Student: The target is the cell shape determination protein CcmA from Brevibacillus, possibly a single domain of it: MEPGNIRSDLTITGTVSASGGVYHDVKVRGEGRVDGDVDCRTFTCMGRCEFYGSLKAETAKITGDAIVSQNMQAAKAKITGNLDIHGNAELQEVLLRGELRVDGHISGEELEIKGMLKAKGDCQAERFLATGSFTVGGLLNAGRVDVRLYGDSTAKEIGGDQICVRRGFGSGLGAMFQSLFSPSAGSLTAGTIEGDDIYLEYTKASVVRGNNVTIGPGCEIGLVEYKKTLQQDKDARVADSRKV

The starting binder is this nanobody, numbered sequentially along its chain: QVQLVESGGGVVQPGRSLRLSCAASGSDFIISLMGWYRQAPGKQRELVASIIAEDGSTNYADSVKGRFTISRDNSKNTMYLQMNSLKPEDTAVYYCYAYIAELLPSGGLGFGFYWGQGTQVTVSS

The predicted pose of the binder on its target:
């Protein structure tokens, strides 16, 4: 490895291929393809970008369609469009307006999803804030889970300190959905949901465990185990409950 | 079911101007990004200009900076490309594109890129 070289910029305009490497700023405008791993400070994509290796950035701004064939790491990622990561994702702060697919695990500190998140593995965060839908193949674990459901969401398990799942309304949240005025048909399906304070709407789950549990309208829960309180909406279906 | 329709193409002399329009129509959709690509005969498609709906930020190809201006009318889901000081090398079919979020019948969100059919711009003596 060569010591301490000054980082250069990479700019791709039009339909062009480039090599991976260590860069300062990487800008893709058009349809760029990059062979090899990329390590950069700033990545900006306008159009379509395909990395055949891994991508490491301090900041990533994707406006369009991007594919990372291996792992992606970033401190900040702002995505307006599609991002498809075929490996694992370590994205400390994410603002998504569109669709994010991760074939492996996704981890970060704050994941703000206004659209759709699909992860085949686990999702780990401090704050998971979603308006839209998600599919998590394994465990969704976050200190705070705050969801406004639009369409169908699933996770094998959900864990957290504070878990709040509500059905979305068209005019409810975010500039992206301000023109929508119809009620959502959103739902969540999970195996086990466990936390301290739990509020659920339109959720189907086998087991819900918590200290203070509120089962809102539209829920179908097999077993609720609670340490302190259980509140149940008259339209919720809970097959069994136990104070533990 | 979103459709993009371009208009405003034509034949003009070098140094003149044209204004292209792109209107989006359909129901239950939000435009996140709009822009223009162009393709000259025998050449690859190239990005000309784009605009992000949320903050209005714009990008231009180097070959058109200072001559072309992209803008949008939020109330009508319409985007414009003002093309000044046209040169023969600007001759191409211009395609409108957009990244659109739409509400699906299932109650979920769909995302995708949409393209117009193109409008011909010819700059010749």
């Amino acid at each position: 490895m060569e010591p301490g070289n000054i980082r250069s910029d990479l700019t791709i305009t039009g339909t062009v291929s480039a090599s991976g490497g260590v860069y300062h700023d990487v800008k893709v405008r058009g349809e760029g393809r990059v062979d090899g791993d990329v390590d950069c400070r700033t990545f900006t994509c306008m159009g379509r970008c395909e990395f055949y290796g891994s991508l490491k950035a301090e900041t990533a701004k994707i406006t369009g369609d991007a594919i990372v064939s291996q792992n992606m790491q970033a401190a900040k990622a702002k995505i307006t469009g599609n991002l498809d990561i075929h490996g694992n994702a370590e994205l400390q702060e994410v603002l998504l307006r569109g669709e994010l697919r991760v074939d492996g695990h996704i981890s970060g500190e704050e994941l703000e999803i206004k659209g759709m998140l699909k992860a085949k593995g686990d999702c780990q965060a401090e704050r998971f804030l979603a308006t839209g839908s998600f599919t998590v193949g394994g465990l969704l674990n976050a200190g705070r889970v705050d969801v406004r459901l639009y369409g169908d969401s699933t996770a094998k398990e959900i864990g957290g300190d504070q878990i709040c799942v509500r059905r979305g309304f068209g005019s409810g949240l975010g500039a992206m959905f301000q023109s929508l005025f119809s009620p959502s048909a959103g739902s969540l399906t999970a195996g086990t949901i466990e936390g301290d304070d739990i509020y659920l709407e339109y959720t189907k789950a086998s087991v819900v465990r918590g200290n203070n549990v509120t089962i809102g309208p539209g829920c179908e829960i097999g077993l609720v185990e609670y340490k302190k309180t259980l509140q149940q909406d008259k339209d919720a279906r809970v097959a069994d409950s136990r104070k533990v | 079911q979103v459709q993009l329709v371009e208009s405003g193409g034509g034949v003009v002399q070098p140094g003149r101007s044209l204004r292209l329009s792109c209107a989006a129509s359909g129901s239950d959709f939000i435009i996140s990004l709009m822009g223009w690509y162009r393709q000259a005969p025998g050449k690859q498609r190239e990005l000309v200009a784009s605009i992000i709906a949320e903050d209005g930020s714009t990008n231009y190809a180097d070959s058109v900076k200072g001559r072309f201006t992209i803008s949008r009318d939020n109330s009508k889901n319409t985007m414009y490309l003002q093309m000044n000081s046209l040169k023969p090398e600007d001759t191409a079919v211009y395609y409108c594109y957009a990244y659109i979020a739409e509400l699906l019948p299932s109650g979920g969100l769909g995302f995708g890129f949409y393209w117009g059919q193109g409008t011909q711009v010819t700059v010749s003596s």

Where does it sit?

Tutor: Mainly across the target's strands and glycine-containing loops, reaching a helix that carries M176 and F177. The binder's I30, L109 and F111 touch that helix, and its E54 and D62 form salt bridges with target R97 and R29. All structures here are predicted, and the outcomes come from scoring their interfaces, not from measurement. Each variant is compared with the reference, the best design so far.

Student: What does F113N in CDR3 do?

Tutor: It underperforms in silico. The binder's F113 rests against target G64 and D65, and with asparagine the model finds no reliable pose. A small amide may not replace the ring's packing in this setting.

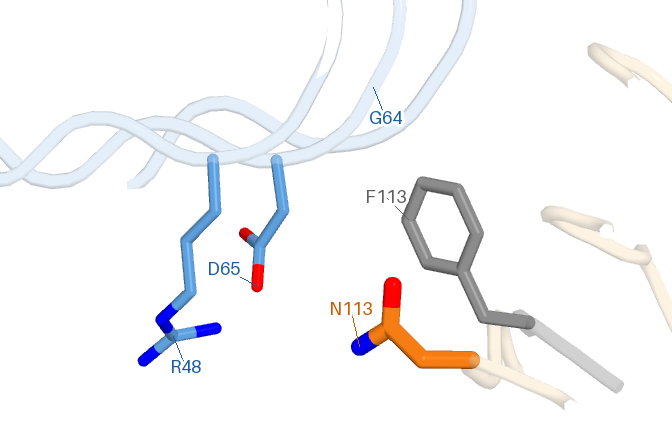
F113N is shown by target R48, G64 and D65, with the old side chain gray, the new one orange and target residues blue. Each close-up shows one of several predicted models, with close polar atoms joined by dashes; the text counts only contacts that most of the models share.

Student: And I30V in CDR1?

Tutor: Predicted affinity increases, making this the reference. Isoleucine touches target M176 and F177, while valine keeps only F177. The pose shifts: binder L33 and I52 move from target T63 to M46, and a salt bridge from binder D55 to target K61 replaces the one from D62 to R29. The shorter side chain may let the nanobody settle differently.

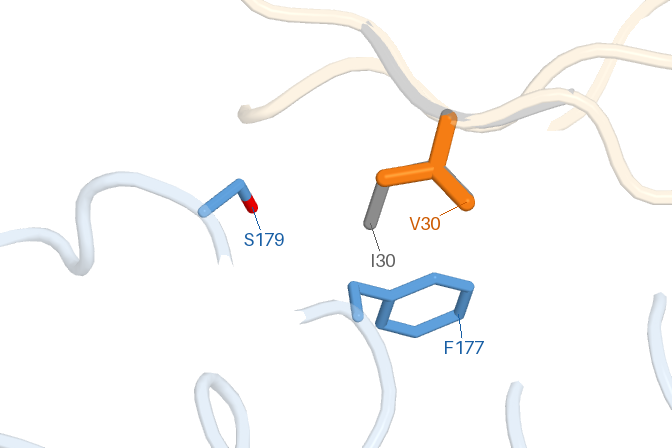
I30V appears near target F177 and S179, with the old binder laid onto the new pose.

Student: What about Y99K in CDR3?

Tutor: It is far inferior by the score. The tyrosine lies against target G64, D65 and G81, hydrogen bonding to D65 and the G64 backbone. Lysine could in principle pair with D65, but this variant has no dependable pose.

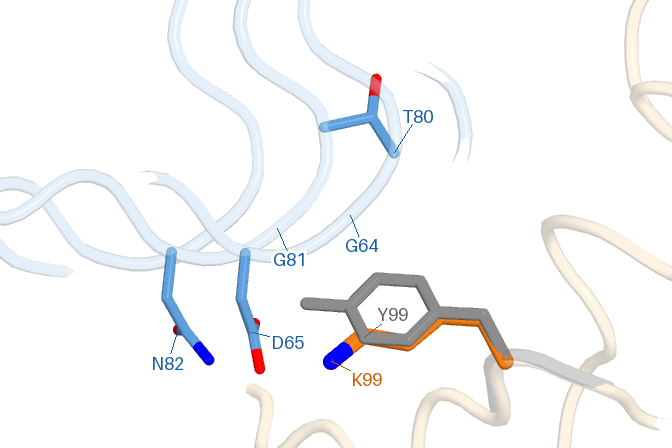
Y99K is drawn with target G64, D65, T80, G81 and N82, the variant laid onto the earlier pose.

Student: Suppose S32L in CDR1, Y99K and F113N come together?

Tutor: That variant outperforms the reference in silico, and all three mutations carry forward. K99 forms a salt bridge with target D65, hydrogen bonds to N82 and lies along G64 and G81. N113 trades the ring's packing on target G47, R48 and D65 for a hydrogen bond to D65. S32 grazes target T63 and T80, whereas L32 grazes T80, R97 and G98. The pose shifts again, taking binder V30 from target F177 to L180 and L33 back to T63.

Two of these mutations lose separately, so their effect appears to depend on their neighbors. None can take the credit alone.

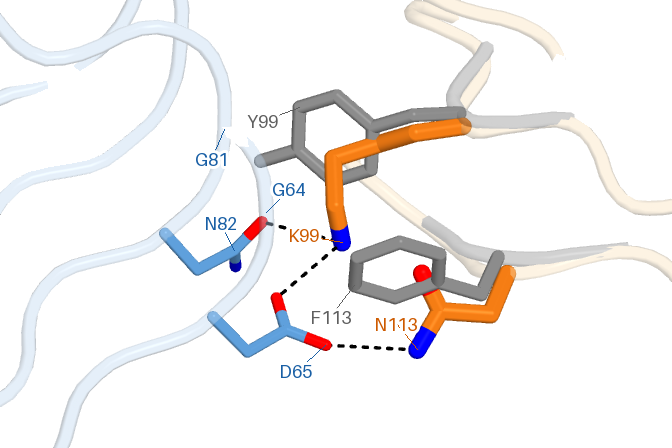
Y99K and F113N are shown with target G64, D65, G81 and N82, the old binder laid onto the new pose.

Student: How does the reversal V30I fare in this setting?

Tutor: It is predicted to bind more weakly. Valine touches target M176 and L180, but isoleucine reaches only M176. Binder L109 also loses target F181, and N113 loses its bond to D65. Valine wins in both backgrounds, suggesting that the spot beside the helix suits the smaller side chain.

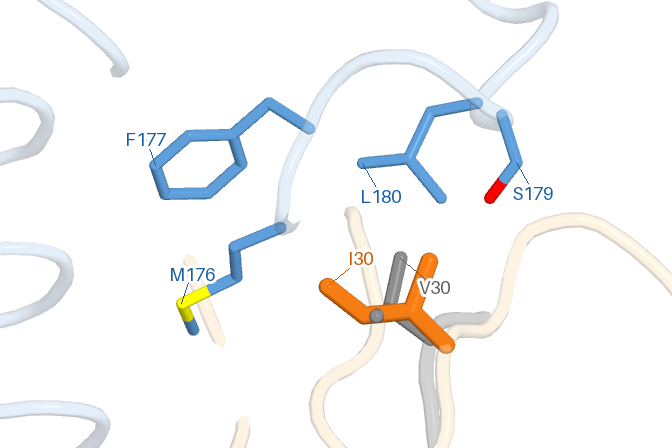
V30I is shown beside target M176, F177, S179 and L180.

Student: What happens with F111N in CDR3?

Tutor: Predicted affinity decreases sharply. The phenylalanine covers target G98, E99, G115 and M116, and asparagine yields no trustworthy pose. Glycines leave the backbone exposed, offering a flat surface that probably suits a ring better than a short polar group.

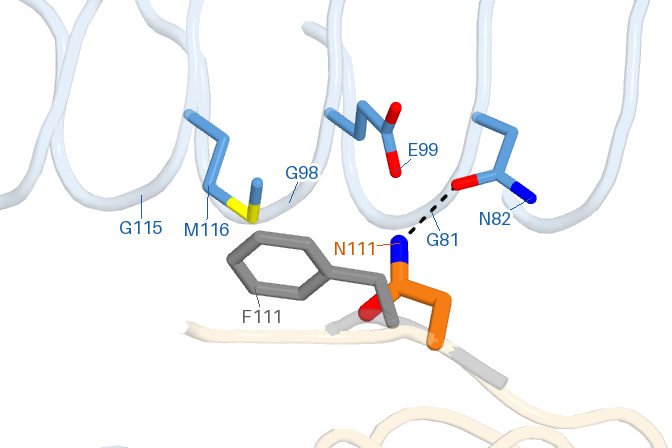
F111N is drawn among target G81, N82, G98, E99, G115 and M116.

Student: And G108Q, in the same loop?

Tutor: It is superior by the score and becomes the reference. Glycine has no consistent target contact, while glutamine brushes target M116 and K118. A long, neutral polar side chain plausibly suits that edge, though such light contact is only a partial explanation.

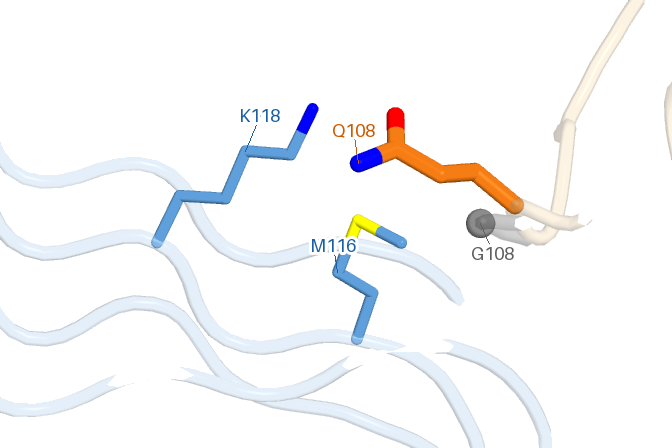
G108Q appears next to target M116 and K118.

Student: Does E102R in CDR3 matter?

Tutor: Predicted affinity is essentially unchanged, so glutamate stays. E102 has no lasting target contact, and arginine only skims target L180. Binder V30 loses target M176 and F111 loses G115. With no salt bridge for either residue, charge seems to matter little here.

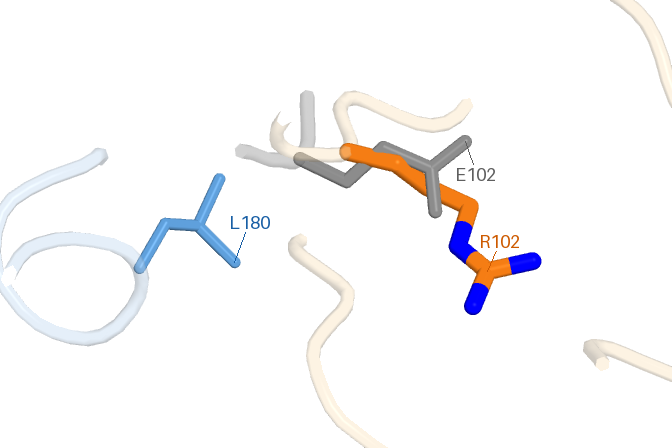
E102R is shown with target L180.

Student: What about its neighbor, L103F?

Tutor: It ties with the reference in silico and is not kept. Leucine rests on target F181, whereas phenylalanine meets Y150, and binder L109 picks up target G132. One hydrophobic contact appears to substitute for another.

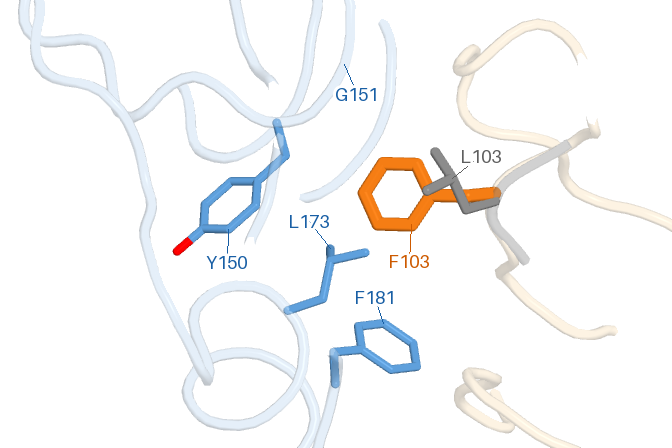
L103F is drawn with target Y150, G151, L173 and F181.

Student: Back in CDR1, what does L32Y do?

Tutor: It is less likely to bind, by the model. In the current reference L32 sits against target M176. Tyrosine does too, but binder N113 loses its hydrogen bond to target D65. The larger ring may disturb the fit farther along the interface.

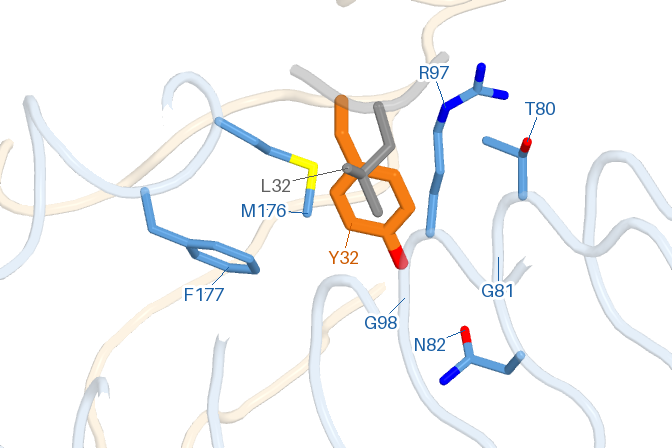
L32Y is shown among target T80, G81, N82, R97, G98, M176 and F177.

Student: And L32N?

Tutor: It is predicted to bind much more weakly. Leucine's contact with target M176 gives way to an unresolved pose. Asparagine is similar in size but polar, so together with the tyrosine result this suggests a preference for a medium, nonpolar side chain.

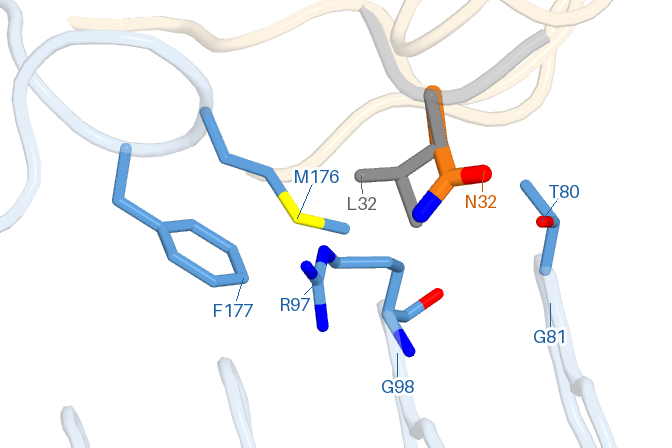
L32N appears with target T80, G81, R97, G98, M176 and F177, the variant laid onto the earlier pose.

Student: How does L109F in CDR3 compare?

Tutor: It underperforms by a wide margin in silico. Leucine lies against target G115, while phenylalanine reaches Y150, F177, L180 and F181, and binder L103 loses target F181. The ring may displace its neighbor, but the contacts do not explain so large a drop. Touching more residues need not improve a design.

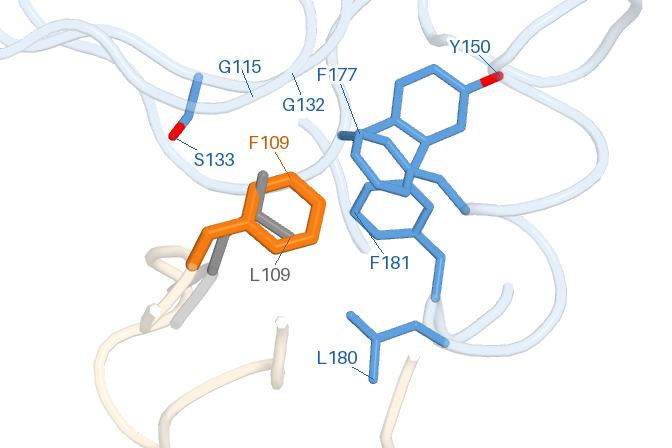
L109F is drawn with target G115, G132, S133, Y150, F177, L180 and F181.

Student: What does G112N in CDR3 change?

Tutor: It is more likely to bind, by the model, and becomes the reference. Neither residue makes a persistent target contact, so contacts cannot explain the gain. Replacing glycine might restrain the loop between binder F111 and N113, but that is conjecture.

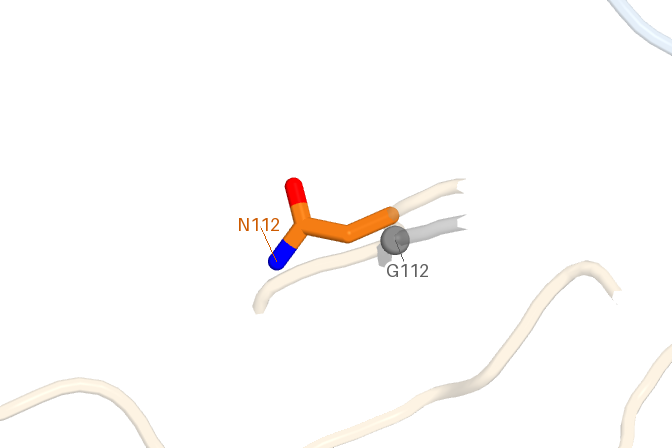
G112N is shown with no target residue close enough to draw.

Student: And G107L, another CDR3 glycine?

Tutor: Predicted affinity decreases. Glycine lightly touches target G151 and D152, and leucine forms a backbone-to-backbone hydrogen bond with D152. That bond does not involve the side chain, and the loop may need glycine's flexibility or small size here.

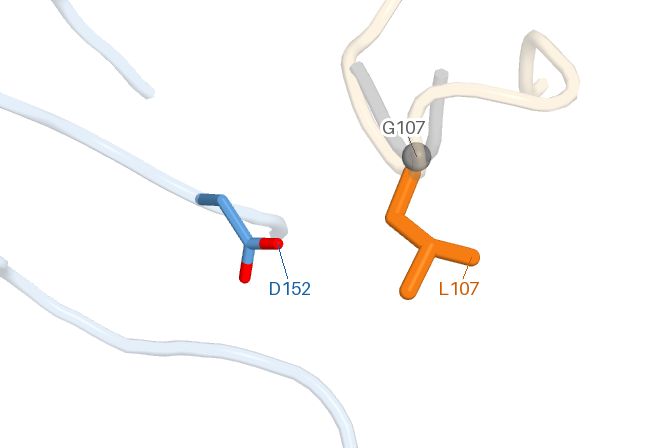
G107L appears beside target D152.

Student: What about E102Y, L103F and F111W together in CDR3?

Tutor: The combination is greatly inferior by the score. In the reference, E102 skims target L180 and L103 rests on F181. F111 covers target G98, E99, G115, M116 and F177, with its backbone bonded to N82. The variant has no credible pose. L103F alone is neutral in an earlier reference, so suspicion falls on the other two mutations or on collective crowding, without singling out tryptophan.

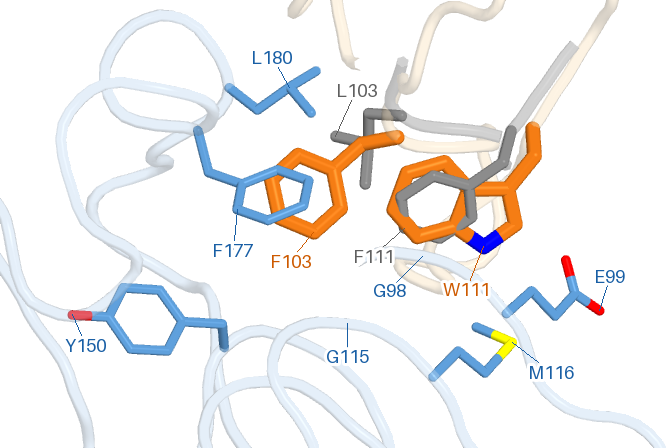
F111W and L103F are shown with target G98, E99, G115, M116, Y150, F177 and L180.

Student: Which design is best overall?

Tutor: The one carrying I30V, S32L, Y99K, G108Q, G112N and F113N. It has a confidently modelled interface and is predicted to bind far more tightly than the start.

Its sequence is: QVQLVESGGGVVQPGRSLRLSCAASGSDFVILLMGWYRQAPGKQRELVASIIAEDGSTNYADSVKGRFTISRDNSKNTMYLQMNSLKPEDTAVYYCYAKIAELLPSGQLGFNNYWGQGTQVTVSS

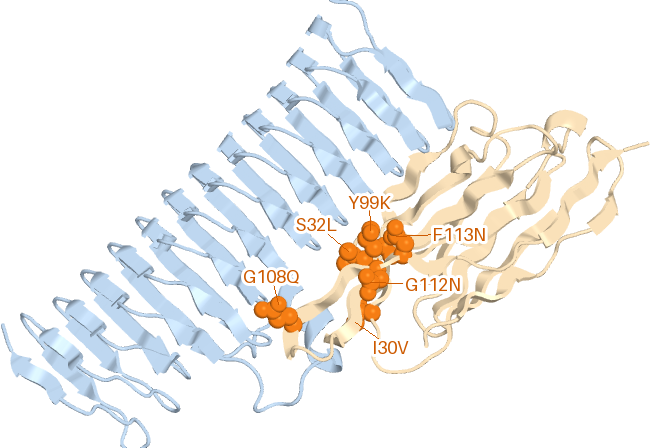
The whole final complex shows the target in pale blue, the binder in pale orange and side chains that differ from the start as orange spheres.

Student: So what does this target want from a binder?

Tutor: The predictions favor modest aliphatic side chains around the target's helix: V30 against M176 and L180, L32 against M176, and L109 against F177 and F181. They favor phenylalanine at binder position 111, over the target's G98 and G115 loops. Target D65 suits binder K99 and N113, though that pairing gains only when introduced together with L32. Glutamine at 108, asparagine at 112 and glycine at 107 are also preferred.

The binder's salt bridges from E54 to target R97 and from D62 to target R29 are present in the best design, but no mutation probes them. Binder positions 102 and 103 tolerate the single changes tried. The predictions argue against extra bulk at 30, 32, 107 or 109, asparagine at 32 or 111, and adding aromatic bulk at 102, 103 and 111 all at once.